A small alanine, set on a helix near a cluster of histidines, marks this site on chorismate lyase from Planctomycetia. The binder facing it is a 65-residue minibinder that makes contact through two helices.

Target sequence, possibly one domain of the enzyme: MTKRLEELIRLFFSDPKELGTFSHVQSTEVPEPYRHLLAHEHHMTVTVEAFHRSLVDVKVLEKNVSENHYARRILLVRQDNQEVVQWGIMRIDLSQVAEEVAERIRAEETPLGRILIEHNVLRSIHLLNLWQVEPGPELNEWFENCPNPVYGRTAIIECNHQPAIELIEIVTPGSTVLNL

Starting binder: NIVSKFDFKGKTRREFLDIFFDFFPEYIKEQVKKNGGKPLSDDETLEIRLTLYEKFLKAFLKQNQ

In silico complex, binder last:
Amino acid sequence: MTKRLEELIRLFFSDPKELGTFSHVQSTEVPEPYRHLLAHEHHMTVTVEAFHRSLVDVKVLEKNVSENHYARRILLVRQDNQEVVQWGIMRIDLSQVAEEVAERIRAEETPLGRILIEHNVLRSIHLLNLWQVEPGPELNEWFENCPNPVYGRTAIIECNHQPAIELIEIVTPGSTVLNL
Amino acid sequence: NIVSKFDFKGKTRREFLDIFFDFFPEYIKEQVKKNGGKPLSDDETLEIRLTLYEKFLKAFLKQNQ
């Protein structure tokens, strides 16, 4: 497990095994549909909506706020059937976004991805690592009949060419039959 | 540009999704024709789908603000 991943997990968990056991994998080791969901440099909101053919909502489970950082533990939930299809942690450096974007983030009324799209923020996603995850109690809590293993990614979002958001994103195909 | 041909005002989220997913296979067929009839790989198709979906989503959100 990388130092970055451990730091993200420890924002909300004193024991990382509460989330799961992580093994680094190459994209060629990731089975479908996980590879199509994770092994790219697009927003996960876009990806899960296109895969499930449903818009999603964010549910904020917990936050961890410091002077210049805002971190969240979240779910993405399908609007059409309320199925949880993604679990994640994001850590946002509020100094790296425009003030009006930071204010909307702090207001916690609008999903981060929607804020960035609506404000037309210049952004790029950088995939860091792919992970095989043996799910711990946290993932078994939120994913209905959680598969073992599941898969995730660590990524960074740059806003205006500056690193602004650090992510761990864990997905399940849920009830969706593979759509290519 | 391609998105400007679509009117999402007053559309439900289901209608938006139906419009995109009805259009996308036809767009891919046209890209294959432009590529001399050679099929696109799964990865190429995925990249196009995600890029276009984001553009369509932006338009849908703006038109229904």
């Amino acid at each position: 497990m990388t130092k970055r991943l451990e730091e993200l997990i420890r924002l909300f968990f004193s024991d990382p095994k509460e989330l799961g056991t992580f093994s680094h994998v190459q994209s060629t080791e990731v089975p479908e549909p996980y590879r199509h969901l994770l092994a790219h440099e697009h927003h996960m909101t876009v990806t899960v909506e296109a895969f499930h053919r449903s818009l999603v909502d964010v549910k904020v489970l917990e936050k961890n706020v410091s002077e210049n950082h805002y971190a969240r533990r979240i779910l993405l939930v399908r609007q059409d059937n309320q199925e949880v299809v993604q679990w994640g942690i994001m850590r946002i450096d509020l100094s790296q976004v425009a003030e009006e974007v930071a204010e909307r983030i702090r207001a916690e009324e609008t999903p981060l991805g929607r804020i960035l799209i609506e404000h037309n923020v210049l952004r790029s996603i950088h995939l860091l690592n792919l992970w095989q995850v043996e799910p711990g109690p946290e993932l078994n809590e939120w994913f209905e009949n959680c598969p073992n293993p599941v898969y995730g990614r660590t990524a960074i979002i740059e806003c205006n060419h500056q690193p602004a958001i650090e992510l761990i994103e864990i997905v399940t195909p849920g009830s969706t039959v593979l759509n290519l | 540009n391609i998105v400007s041909k679509f009117d999402f005002k007053g559309k439900t989220r289901r209608e938006f999704l139906d419009i995109f997913f009805d259009f996308f296979p036809e767009y891919i067929k046209e890209q294959v024709k432009k590529n001399g009839g050679k099929p696109l790989s799964d990865d190429e198709t995925l990249e196009i789908r995600l890029t276009l979906y984001e553009k369509f989503l932006k338009a849908f959100l703006k038109q229904n603000q």

All structures and binding outcomes here are model predictions, not experimental findings. Each variant is compared with the parent sequence, the best binder so far, and every mutation is in the binder.

## Position 50

The first variant has histidine in place of Leu50, which lies on the second helix against the target's His40, His42, Val46 and Thr47. It scores below the parent sequence. The histidine loses Val46, and although neighbouring residues gain contacts, a polar ring probably suits this patch less well than leucine.

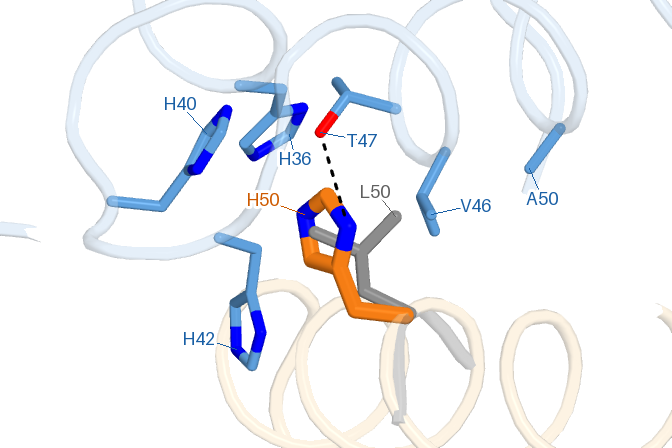
Leu50 (old, gray) and histidine (new, orange) beside target His40, His42, Val46 and Thr47 (blue). These views use one predicted model apiece and draw its polar contacts as dashes; a bond that most other predictions lack is treated as absent in the text.

## Position 21

Next comes histidine in place of Phe21, a first-helix residue resting on the target's Ala50 and Arg53. The variant scores level with the parent sequence, which stays. Histidine keeps only Arg53, so a flat ring against that arginine may be enough.

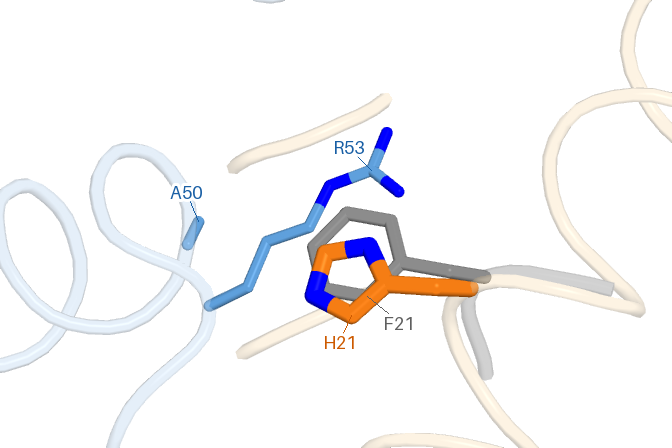
Histidine in place of Phe21, with target Ala50 and Arg53.

## Positions 17 and 21

Glutamine in place of Leu17, which touches target Arg53 and Ser54, is paired with aspartate in place of Phe21. The variant scores far below the parent sequence, with no reliable binding arrangement predicted. Losing two hydrophobic side chains is a plausible cause, but their shares cannot be separated.

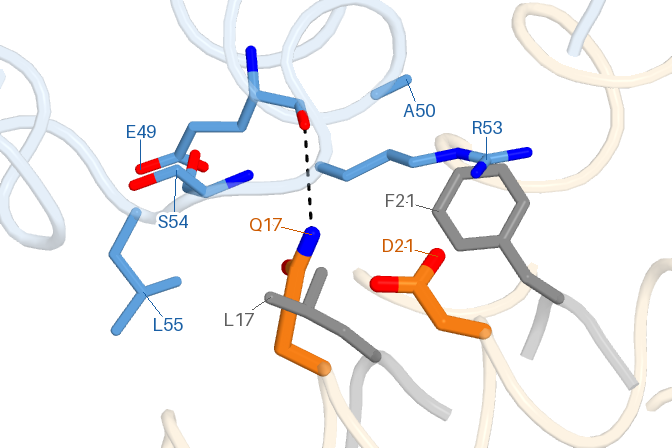
Glutamine at 17 and aspartate at 21, with target Ala50, Arg53, Ser54 and Leu55.

## A ring at 17

Tryptophan in place of Leu17 presents a large ring to the same target residues, Arg53 and Ser54. This scores far below the parent sequence, and no dependable complex emerges. Tryptophan is also hydrophobic, so its bulk is the likely problem.

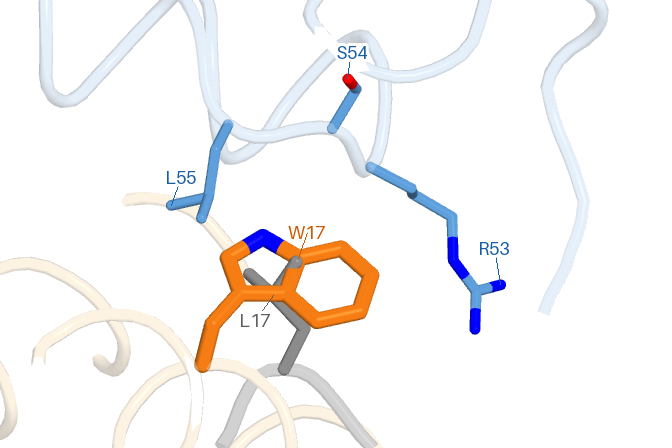
Tryptophan in place of Leu17, with target Arg53, Ser54 and Leu55.

## An amide at 17

Asparagine in place of Leu17 offers that target loop a polar group of roughly leucine's size. Again the variant scores far below the parent sequence, and its position is uncertain. Taken with tryptophan, this suggests that both size and hydrophobicity matter here.

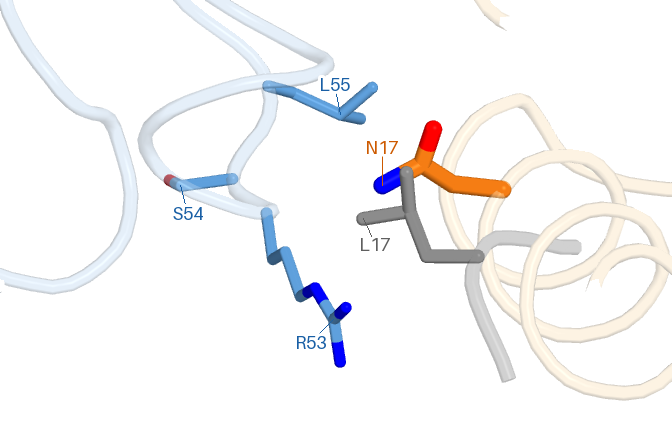
Asparagine in place of Leu17, with target Arg53, Ser54 and Leu55.

## Positions 53 and 57

This variant has aspartate in place of Tyr53 and asparagine in place of Leu57. The tyrosine covers target Val46, Glu49 and Ala50 and hydrogen-bonds to Glu49, while the leucine only grazes Glu49, Leu55 and Ile117.

The pair scores far below the parent sequence. The binder sits differently, with Asp53 just brushing target Leu55 and Asn57 brushing Gln79. Trading the ring for an acid near Glu49 could be costly, though the leucine may matter too.

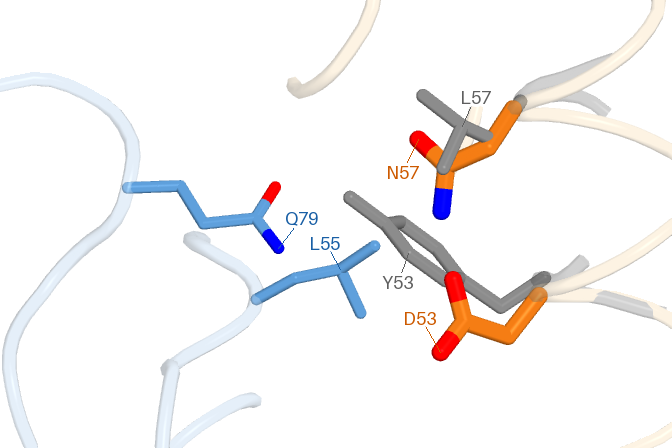
Aspartate at 53 and asparagine at 57, with target Leu55 and Gln79 and the old binder overlaid on the new pose.

## An amide at 21

With glutamine in place of Phe21, a flexible chain replaces the ring on target Ala50 and Arg53. The result scores far below the parent sequence. Glutamine keeps Arg53, but the binder shifts, losing its Asp43 salt bridge to target Arg35 and its Arg13 contacts with target Gln79. Histidine also gives up Ala50 without penalty, so the missing ring is the likelier explanation.

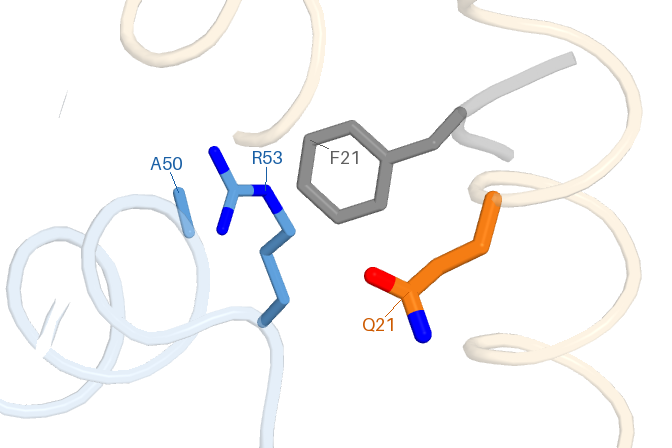
Glutamine in place of Phe21, with target Ala50 and Arg53.

## Positions 3 and 49

Threonine in place of Val3, in a loop, accompanies leucine in place of Arg49, on the second helix. Neither old residue touches the target consistently. The variant scores above the parent sequence and replaces it.

Thr3 remains out of contact, while Leu49 settles on target Ala50. Binder Asp42 and Asp43 gain contacts with target Leu180 and His36 respectively, though binder Leu50 loses Val46 and Arg13 nears the target's like-charged Arg114. Covering the alanine's methyl group may help, but neither mutation is tested alone.

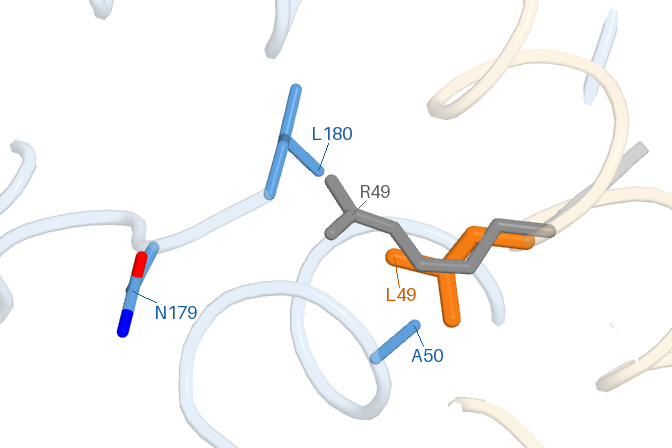
Leucine in place of Arg49, with target Ala50, Asn179 and Leu180.

## Position 46

Here the mutation is phenylalanine in place of Leu46, which touches only target His36. It scores above the parent sequence and is carried forward. The ring keeps His36 and reaches Phe51, Leu178 and Leu180. Added hydrophobic contact probably accounts for the predicted gain, even though binder Asp43 now lies near the target's acidic Glu32.

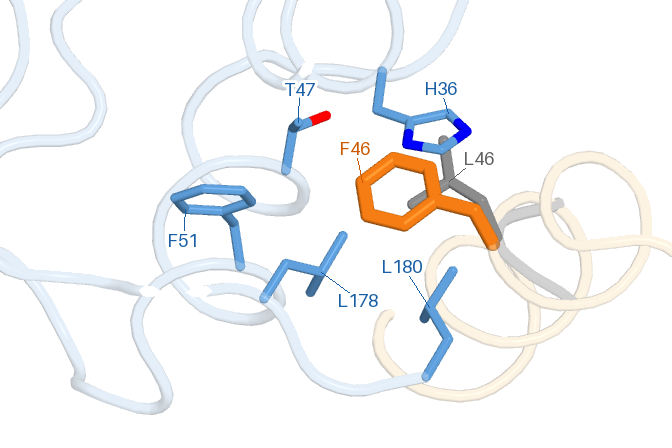
Phenylalanine in place of Leu46, with target His36, Thr47, Phe51, Leu178 and Leu180.

## Positions 13 and 58

Serine in place of Arg13 comes with glutamine in place of Lys58. The arginine touches target Leu55, hydrogen-bonds to Gln79 and lies near Arg114. The lysine rests on target Ile117 and hydrogen-bonds to Asn120. Together they score above the parent sequence, and both are kept.

Ser13 retains only Leu55, while Gln58 preserves the lysine's contacts and adds a hydrogen bond to the Ile117 backbone. Binder Phe16 now meets target Leu55, and binder Leu50 regains Val46. Relief of charge repulsion, the new hydrogen bond or both could be responsible.

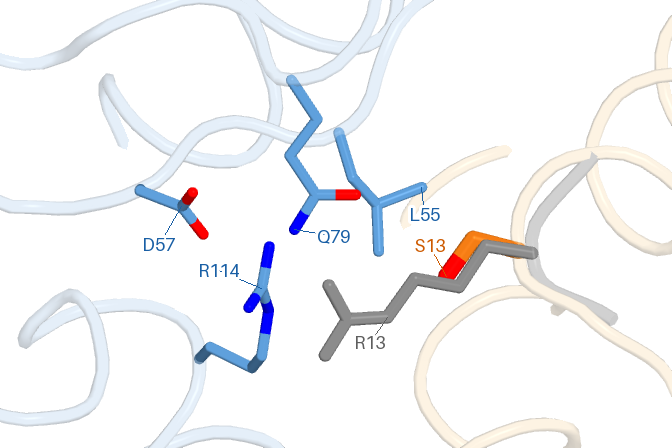
Serine in place of Arg13, with target Leu55, Asp57, Gln79 and Arg114.

## Positions 49 and 53

Glutamate in place of Leu49 and arginine in place of Tyr53 alter two residues that cover target Ala50, the tyrosine also engaging Val46 and Glu49. This variant scores far below the parent sequence, with no trustworthy placement. Two charges probably cover this largely nonpolar patch poorly, though neither can be singled out.

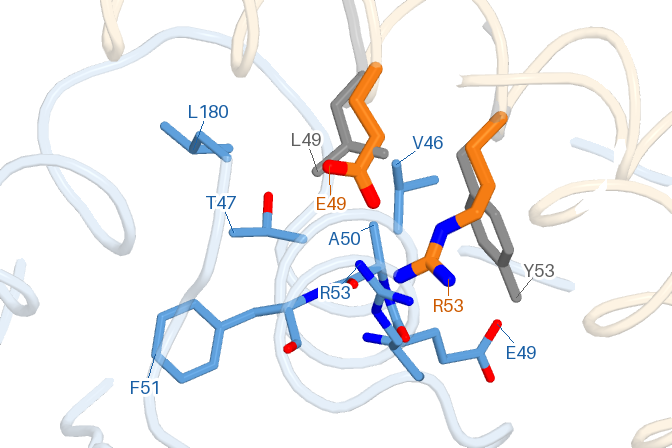
Glutamate at 49 and arginine at 53, overlaid on the earlier pose, with target Val46, Glu49, Ala50 and Arg53.

## Position 47

Methionine in place of Glu47 changes a residue that touches and hydrogen-bonds to target His42. The variant scores about even with the parent sequence and is not adopted. Methionine lies against His40 instead, so the hydrogen bond appears replaceable.

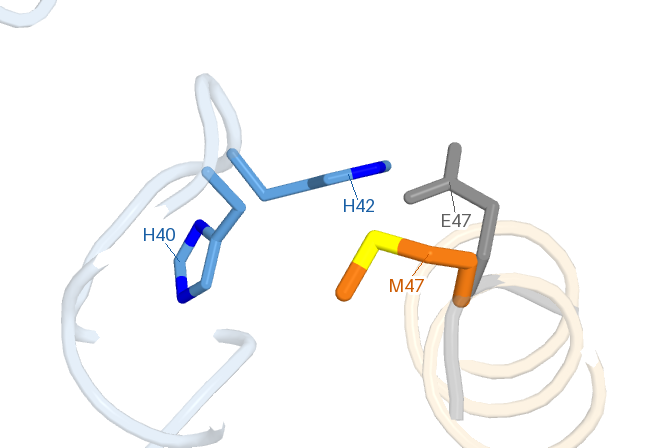
Methionine in place of Glu47, with target His40 and His42.

## Positions 7 and 62

Lysine in place of Asp7, a loop residue without steady target contact, joins glutamine in place of Lys62, which hydrogen-bonds to the backbone of target Glu118. They score much like the parent sequence, which is retained. Lys7 stays clear and Gln62 makes the same bond, which seems not to need a charge.

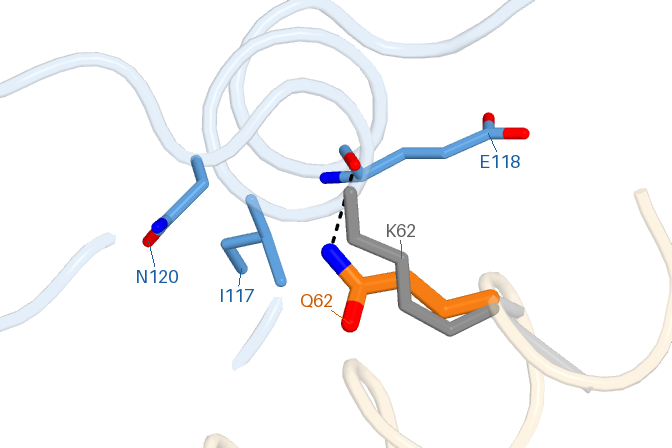
Glutamine in place of Lys62, with target Ile117, Glu118 and Asn120.

## Position 43

Arginine in place of Asp43 reverses a charge that pairs with target Arg35, hydrogen-bonds to His36 and sits near Glu32. The variant scores on a par with the parent sequence, which stands. Arginine bonds to the backbone of target Ala39 instead. Lost attractions may be offset by that bond and the end of repulsion from Glu32.

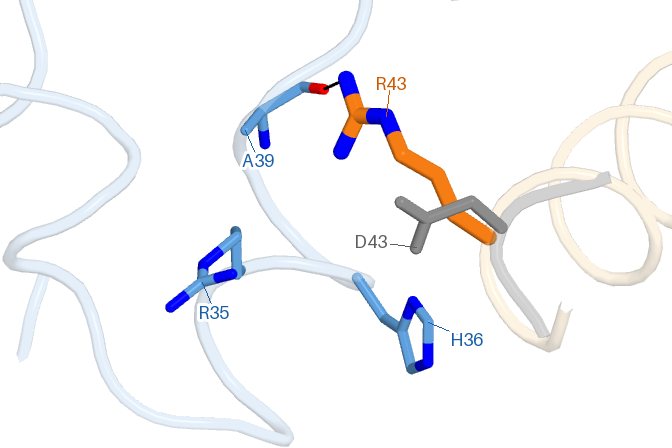
Arginine in place of Asp43, with target Arg35, His36 and Ala39.

## Positions 17 and 46

Isoleucine in place of Leu17 is combined with alanine in place of Phe46. In the parent sequence the leucine touches target Arg53, Ser54 and Leu55, and the phenylalanine touches His36, Thr47, Leu178 and Leu180. The variant scores about the same and is set aside.

Isoleucine keeps all of leucine's partners, as suits its similar size and chemistry. Alanine keeps only His36, and binder Asp42 and Thr45 lose target Leu180, while Asp43 moves away from Glu32. Given phenylalanine's earlier gain, the contacts do not readily explain the tie.

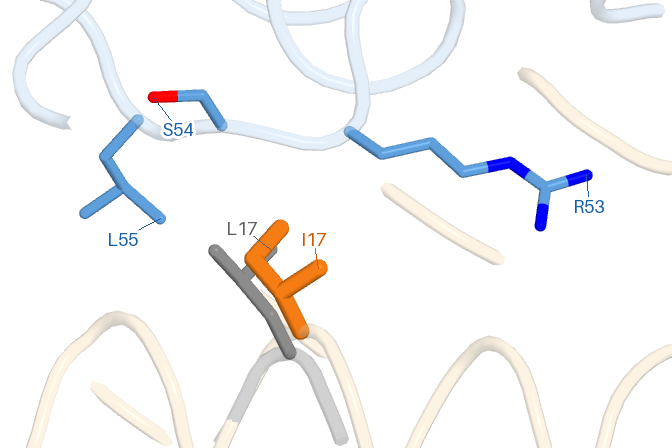
Isoleucine in place of Leu17, with target Arg53, Ser54 and Leu55.

## Positions 13 and 21

This variant carries phenylalanine in place of Ser13, which touches target Leu55, and leucine in place of Phe21, which touches Ala50 and Arg53. It scores far below the parent sequence, and no convincing complex is predicted. Crowding at 13 or loss of the ring at 21 could explain this.

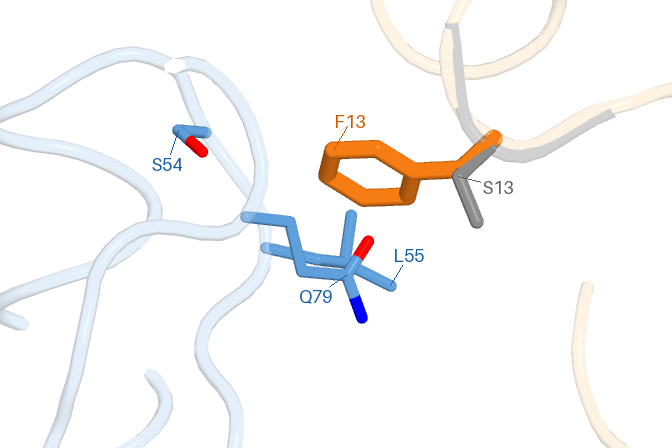
Phenylalanine in place of Ser13, overlaid on the earlier pose, with target Ser54, Leu55 and Gln79.

## What this target wants

The best design carries Thr3, Ser13, Phe46, Leu49 and Gln58. It scores far above the starting binder, with a confidently predicted interface.

Its sequence: NITSKFDFKGKTSREFLDIFFDFFPEYIKEQVKKNGGKPLSDDETFEILLTLYEKFLQAFLKQNQ

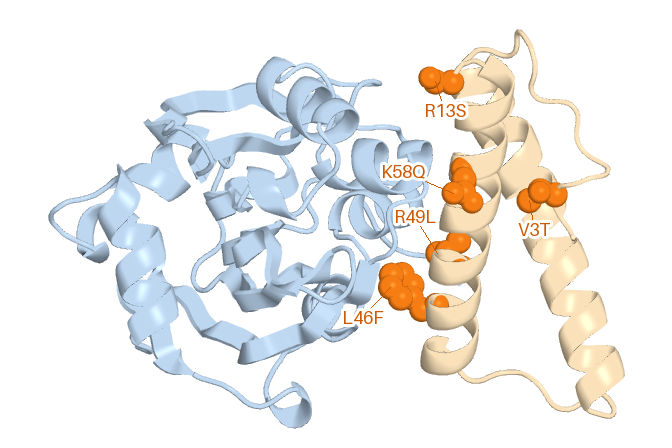
The final complex, with the target pale blue, the binder pale orange and changed side chains as orange spheres.

On the binder's first helix, the predictions favor a medium-sized aliphatic residue at 17 against the target's Arg53 to Leu55 loop, and a flat ring at 21 against Arg53. On the second, they favor Leu49, Leu50 and Tyr53 over the target surface from Val46 to Ala50, although the evidence for 49 and 53 comes from paired mutations. Phenylalanine at 46, reaching target Leu178 and Leu180, is preferred to leucine but may not be essential. Ser13 and Gln58 are favored as a pair, while positions 43, 47 and 62 tolerate the substitutions tried.

The predictions argue against bulky or polar residues at 17, glutamine at 21, histidine at 50, and charging 49 and 53 together.